The starting design is a 65-residue helical minibinder set against a sigma-70 family RNA polymerase sigma factor from Erysipelotrichales.

Target sequence: MGFNYAEEYKKWLEWKEEEEELLRTLKVPESTIKELRTYDWNEFKRERSIVSRQVPTKEIFFVVRSTSDKRDIFDVEDLLNEINDEDLYMILSNTDHTTLNILLLRILGYTMDEVSKITGIPRSSIYYRIHILKEKIKKI

Starting design: PSETEERLNVIFFGMPLKKMERKIALANSGKLPIREARQVYRQASVNREYYELYPEDYEEELALQ

Folding the sequences together gives this model.
Amino acid sequence: MGFNYAEEYKKWLEWKEEEEELLRTLKVPESTIKELRTYDWNEFKRERSIVSRQVPTKEIFFVVRSTSDKRDIFDVEDLLNEINDEDLYMILSNTDHTTLNILLLRILGYTMDEVSKITGIPRSSIYYRIHILKEKIKKI
Amino acid sequence: PSETEERLNVIFFGMPLKKMERKIALANSGKLPIREARQVYRQASVNREYYELYPEDYEEELALQ
Repeated sequence: MGFNYAEEYKKWLEWKEEEEELLRTLKVPESTIKELRTYDWNEFKRERSIVSRQVPTKEIFFVVRSTSDKRDIFDVEDLLNEINDEDLYMILSNTDHTTLNILLLRILGYTMDEVSKITGIPRSSIYYRIHILKEKIKKI
Repeated sequence: PSETEERLNVIFFGMPLKKMERKIALANSGKLPIREARQVYRQASVNREYYELYPEDYEEELALQ
């Protein structure tokens, strides 16, 4: 029988309640919180349908482009080719590929949760890897 | 700088706290499309999670204000 809908709904609800608590601390109007809840609920339903079809459509900002445009970013080499700052290029080219893939996914518009699921790396470890790079970049 | 370099800068250094506050206020005003407001609030959430892990970085950012 496929997905355990009840467990996925429970996880979504816990996440959403935490988010709405944050939104209230940011003084987000209740009408906006309601609109966001409707938007996120519709996205949750679409995700379930998409997962059953195995289509990479999580995060609507992700763009899969044809190979006719050489400035498209599809892998780590494409990422590095877009770097004009020589000091930044040297730091990134000396960085492990796991961390570069994390950066690639973030540039492509994946959320932290999506990056964590795709890479199998816990969110705290993703933040740590970014923190280490940030410290190196500050020294430029 | 390239668009990619600008996106990396946001990933590494976040949005300046004053700019983040302005975007939150704009999103709260209802003038942003809901997708853009969603991204503002997600960035605010990411910033919060990061500074909870690295509070020294938050103190450094406050000093720059």

Binder helix 1 lays Leu8, Ile11 and Phe12 on a hydrophobic patch around target Leu103, Ile107 and Ile130. Helix 3 runs from target Leu36 and Tyr39 across to Tyr127, with helices 2 and 4 adding contacts at the edges. Every structure and outcome here is computed, and none is measured. Each mutant carries swaps in the binder and is compared with the parent, the best design so far.

## Tyr41 to Leu

Tyr41, on helix 3, rests against target Leu23, Val28 and Leu36. With Leu here, predicted affinity is similar to the parent's. The smaller side chain keeps only Leu23, suggesting that the ring's full reach is dispensable. The parent stays.

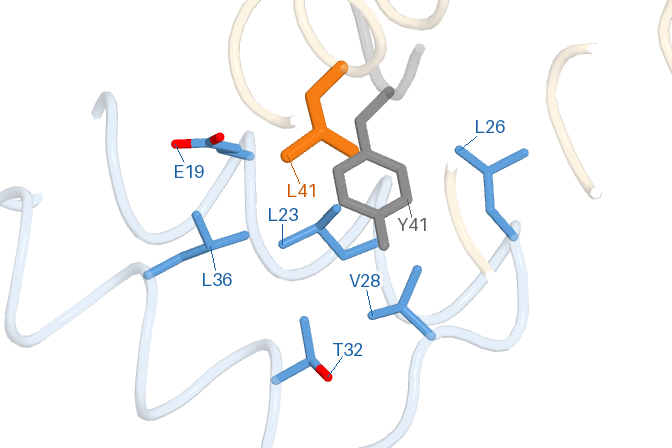
Tyr41 to Leu near target Leu23, Val28 and Leu36, with the old side chain gray, the new one orange and target residues blue. The close-ups each come from a single predicted structure, whose polar contacts are dashed; the text follows the consensus of the predictions, so the two can differ.

## Phe13 to Thr, Glu60 to Asn

Phe13, on helix 1, covers target Lys134, Ile137 and Lys138, while Glu60, on helix 4, forms a salt bridge with that same Lys138. The mutant's modelled grip is about as strong as the parent's. Thr13 retains only Lys134, and Asn60 hardly reaches Lys138, so this edge probably contributes little. Neither swap is kept.

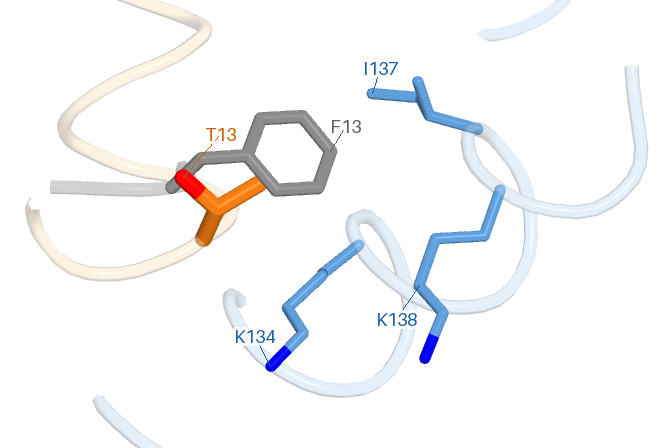
Phe13 to Thr beside target Lys134, Ile137 and Lys138.

## Asn28 to Trp, Ile34 to Met

Asn28, on helix 2, hydrogen-bonds to the backbone of target Leu26 and Lys27 and touches Val28 and Pro29. Ile34, on helix 3, meets target Glu35 and Leu36. The result is predicted to bind about as tightly as the parent. Trp28 only grazes target Glu35, while Met34 finds Tyr39. New contacts elsewhere may offset the lost hydrogen bonds. The parent is unchanged.

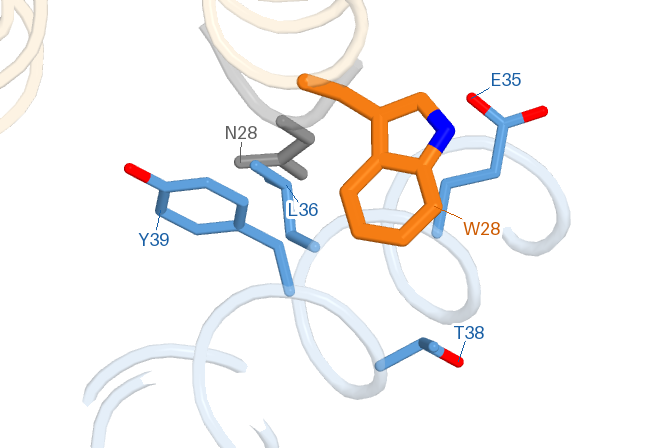
Asn28 to Trp near target Glu35, Leu36 and Tyr39, with the parent overlaid on the mutant's pose.

## Arg35 to Lys, Glu60 to Gln

Arg35, on helix 3, leans on target Tyr39, and Glu60 pairs with target Lys138. Computed affinity stays close to the parent's. Lys35 keeps the ring contact, and Gln60 trades the salt bridge for a hydrogen bond. As with Asn60, losing the charge seems harmless, but the swaps are not adopted.

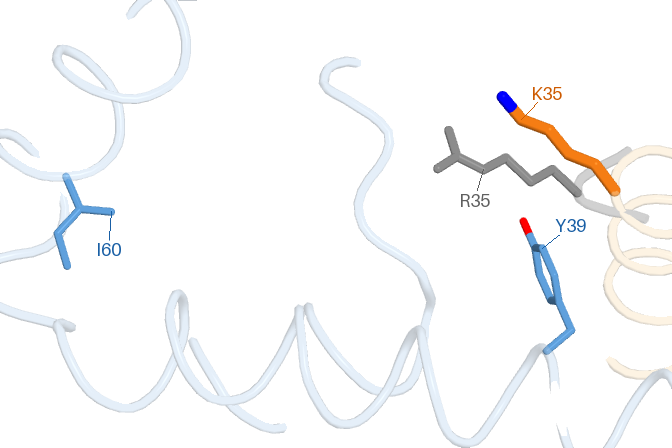
Arg35 to Lys with target Tyr39 and Ile60.

## Arg42 to Gln

Arg42, midway along helix 3, touches target Thr111. With Gln, the predicted hold on the target matches the parent's. Gln42 merely brushes target Glu19, so the Thr111 contact appears to be worth little in this design. Arg42 remains.

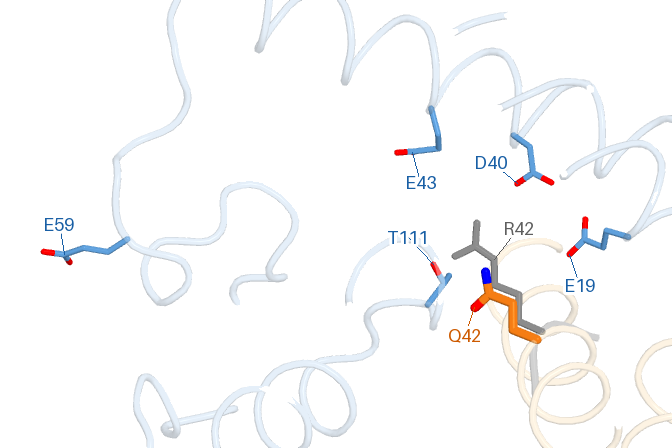
Arg42 to Gln near target Glu19, Asp40 and Thr111.

## Tyr41 to Met

Here a flexible side chain replaces the ring that spans target Leu23, Val28 and Leu36. The mutant is expected to be about as tight a binder as the parent. Met41 keeps Leu23 and Val28, though the pose shifts and binder Asn28 loses its hydrogen bonds. The site seems to accept various hydrophobic shapes, and Tyr41 stays.

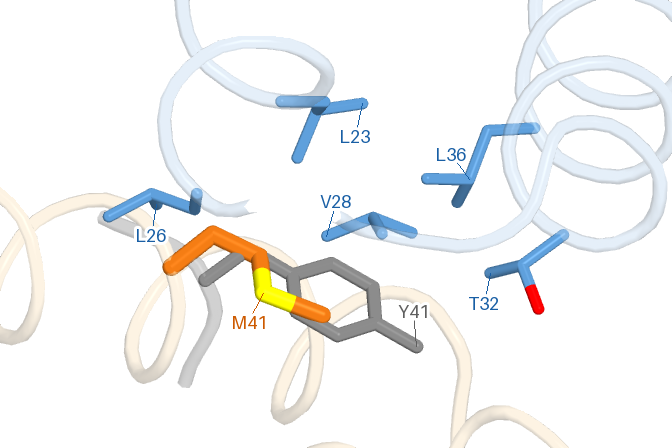
Tyr41 to Met among target Leu23, Val28 and Leu36.

## Asn28 to Val, Tyr54 to Leu

Asn28 holds the target loop from Leu26 to Pro29, and Tyr54, just past helix 3, lies against target Tyr127 and His131. Predicted affinity is lower than the parent's. No reliable pose emerges, so contacts cannot explain the drop or divide it between the swaps. Both are discarded.

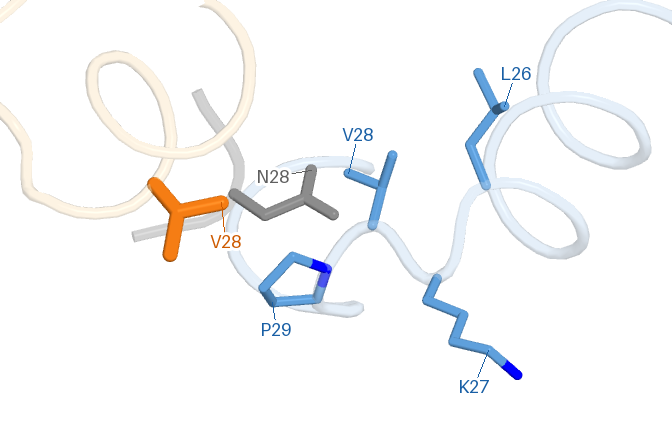
Asn28 to Val near target Leu26, Lys27, Val28 and Pro29, with the mutant overlaid on the parent's pose.

## Ile24 to Trp, Tyr41 to Val

Ile24, on helix 2, touches target Leu26, near where Tyr41 meets target Leu23, Val28 and Leu36. Modelled binding is about as strong as in the parent. Val41 contacts target Glu19 and Leu23, while Trp24 reaches Thr32 and Leu36, perhaps covering surface that the tyrosine vacates. Binder Asn28 again loses its hydrogen bonds. The parent carries on.

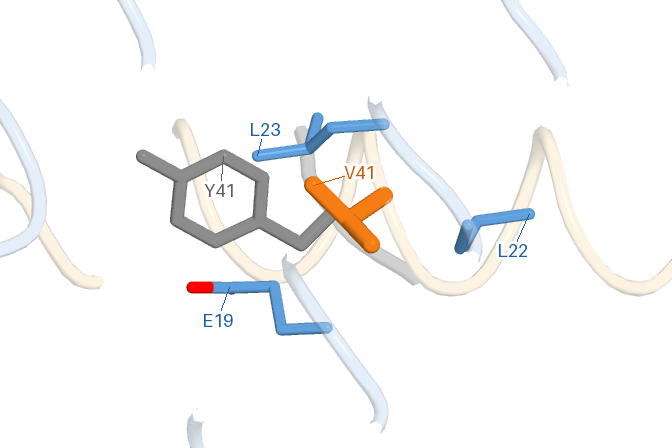
Tyr41 to Val near target Glu19, Leu22 and Leu23, with the parent overlaid on the mutant's pose.

## Ser45 to Leu

Ser45, on helix 3, makes only glancing contact with target Leu22. The mutant is predicted to be a far tighter binder than the parent. Leu45 settles against target Leu22 and Leu26, probably burying hydrophobic surface that a small polar serine leaves uncovered. Nearby, binder Arg42 takes over a salt bridge to target Glu19 from Arg38 and gains another to Asp40. This mutant becomes the parent.

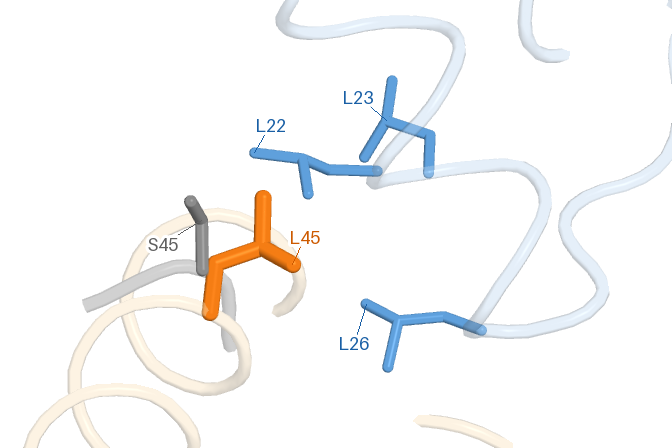
Ser45 to Leu facing target Leu22, Leu23 and Leu26.

## Arg35 to Lys

This swap now comes alone, at the residue resting on target Tyr39. Predicted affinity is similar to that of the Leu45 parent. Lysine keeps the contact, presumably because either long side chain can lie along the ring. Arg35 is retained.

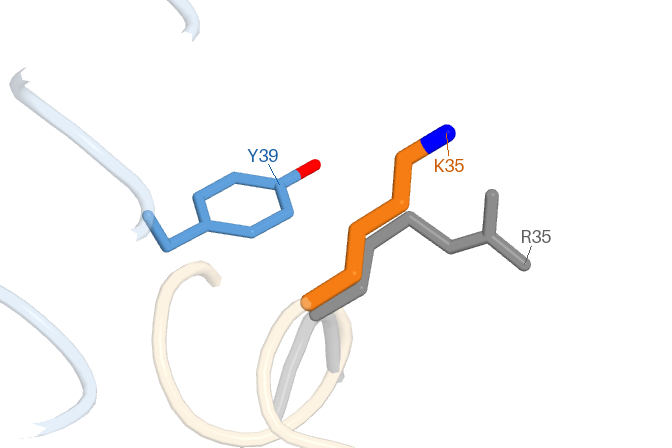
Arg35 to Lys beside target Tyr39.

## Arg38 to Lys, Val46 to Arg

Both positions are on helix 3. Arg38 touches target Leu36 and Tyr39 and pairs with Asp40, while Val46 sits against target Met112 and Tyr127. The computed interaction is far stronger than in the parent.

Lys38 preserves the old contacts and adds target Thr67. Arg46 reaches a target loop, touching Thr111 and hydrogen-bonding to the backbone of Gly109. On helix 1, Glu3 gains a salt bridge to target Lys70. Arginine's long reach and hydrogen-bond donors plausibly suit an exposed backbone, but neither swap is tested alone. Both pass into the new parent.

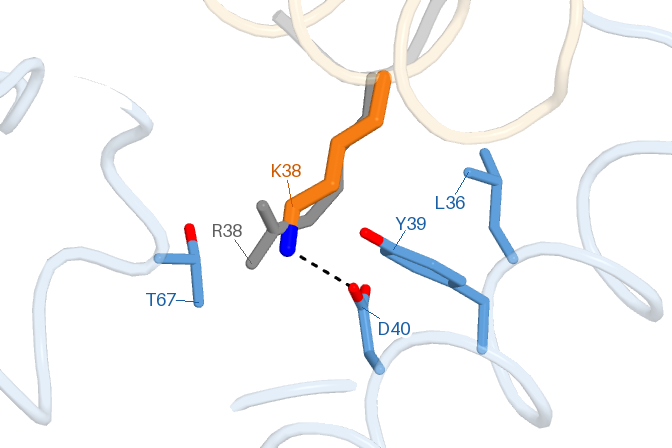
Arg38 to Lys among target Leu36, Tyr39, Asp40 and Thr67.

## Glu49 to Ser

In this parent, Glu49 on helix 3 forms a salt bridge with target Arg106, hydrogen-bonds to the Met112 backbone and touches Thr111, despite the like charge of nearby Asp113. The mutant is expected to be a far looser binder. The pose shifts, leaving Ser49 in faint contact with target Phe62, Val63 and Val64. Serine likely lacks the length and charge to anchor the helix, so Glu49 stays.

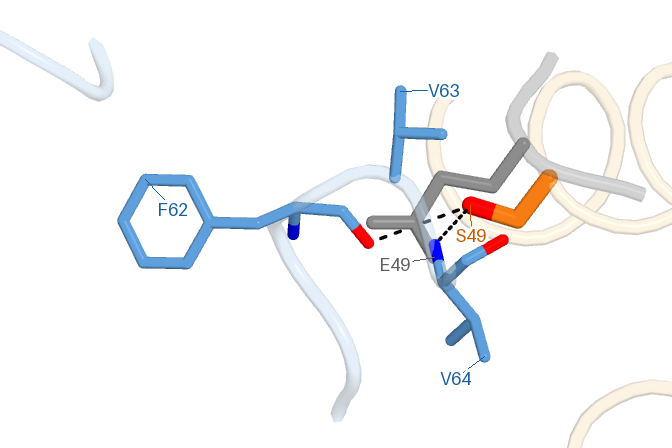
Glu49 to Ser near target Phe62, Val63 and Val64, with the parent overlaid on the mutant's pose.

## Asn28 to Ala

Asn28 now hydrogen-bonds to the backbone of target Lys27 and touches Pro29. With Ala, predicted affinity is far below the parent's. Ala28 scarcely meets Pro29, and binder Lys38, Tyr41 and Ala44 each lose contact with part of the target. Asn28 may steady this arrangement, although earlier mutants give up its hydrogen bonds without penalty, so its value seems to depend on context. The swap is dropped.

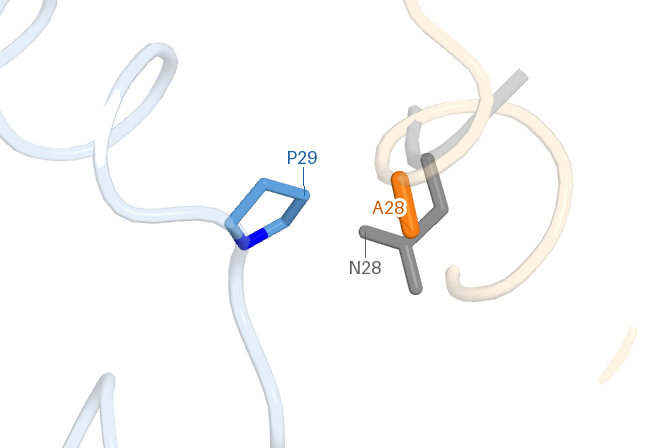
Asn28 to Ala beside target Pro29, with the parent overlaid on the mutant's pose.

## Phe12 to Trp, Ile34 to Tyr

Phe12 nestles among target Leu103, Ile130, Leu133, Lys134 and Ile137, and Ile34 meets target Glu35, Leu36 and Tyr39. Modelled binding is far weaker than in the parent. The mutant has no trustworthy pose to inspect. Tryptophan might overfill the pocket, but the bulkier Tyr34 could also be responsible. Neither is kept.

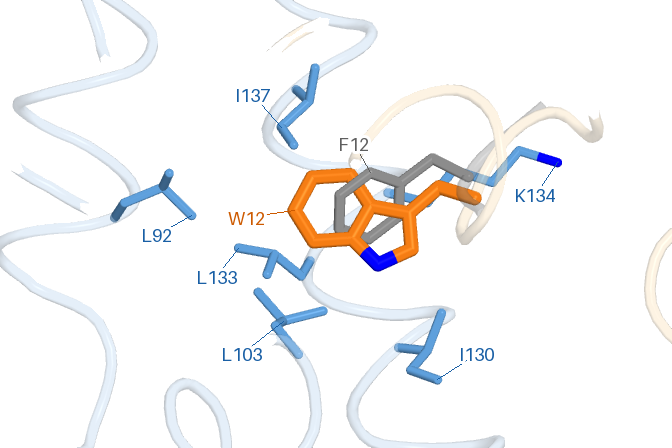
Phe12 to Trp amid target Leu103, Ile130, Leu133 and Ile137.

## Arg35 to Leu, Glu49 to Ile

Arg35 lies along target Tyr39, while Glu49 links target Arg106 and the Met112 backbone. The resulting binder is predicted to hold far more loosely than the parent. Leu35 still touches Tyr39, but Ile49 finds no lasting partner. Given the serine result, losing glutamate's polar bonds is the likelier cause. The parent stands.

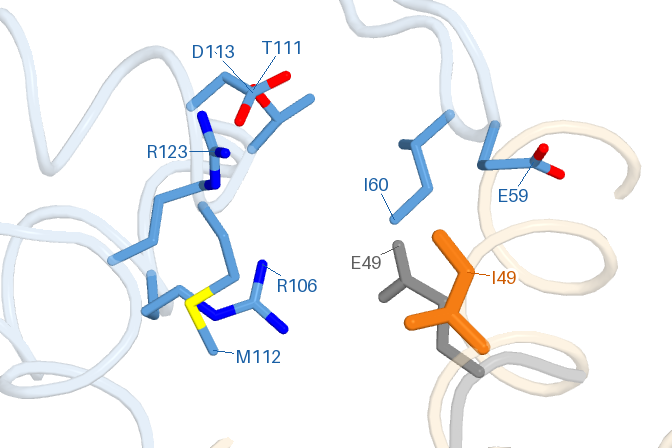
Glu49 to Ile near target Arg106, Thr111, Met112 and Asp113.

## Thr4 to Ile, Arg46 to Ile

Thr4, on helix 1, hydrogen-bonds to target Glu82 and touches Ile73 and Ile107. Arg46 grips the target loop at Gly109. Computed affinity is far lower than the parent's. Ile4 loses Ile73 and the hydrogen bond, while Ile46 falls back onto target Met112 and Tyr127, much like the original valine, and also touches Arg106. Both swaps remove a hydrogen bond, so either could account for the loss, and both are rejected.

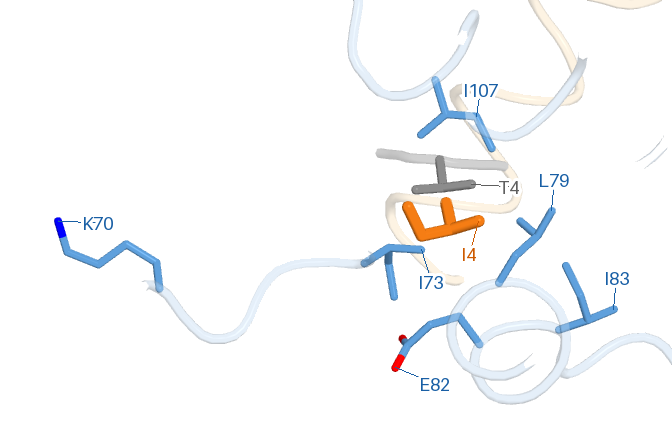
Thr4 to Ile near target Ile73, Glu82 and Ile107.

## The overall best

The best design carries Ser45 to Leu, Arg38 to Lys and Val46 to Arg. It is predicted to bind far better than the start, with a confidently modelled interface.

Final design: PSETEERLNVIFFGMPLKKMERKIALANSGKLPIREAKQVYRQALRNREYYELYPEDYEEELALQ

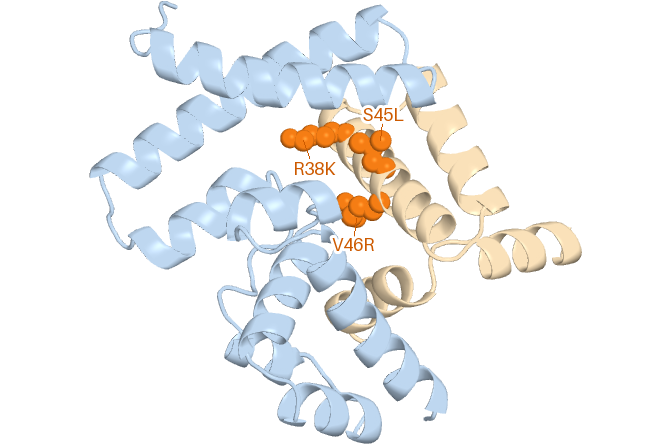
The final complex, with the target pale blue, the binder pale orange and side chains that differ from the start as orange spheres.

## What this target wants

The predictions favor a hydrophobic side chain at binder position 45, where leucine covers target Leu22 and Leu26. They also favor Lys38 and Arg46 together, the first pairing with target Asp40 and the second reaching the Gly109 backbone. With those in place, Glu49 is worth preserving for its bonds to target Arg106 and Met112, as is Asn28 for the target's Lys27 loop. On helix 1, Leu8, Ile11 and Phe12 supply hydrophobic packing, though none is varied alone.

Binder positions 13, 35, 41, 42 and 60 tolerate the swaps tried in the starting design, without a predicted gain. In the final design, the predictions argue against a small or hydrophobic residue at 49 and against alanine at 28. They also disfavor enlarging positions 12 and 34 together, or replacing both hydrogen-bonding side chains at 4 and 46 with isoleucine.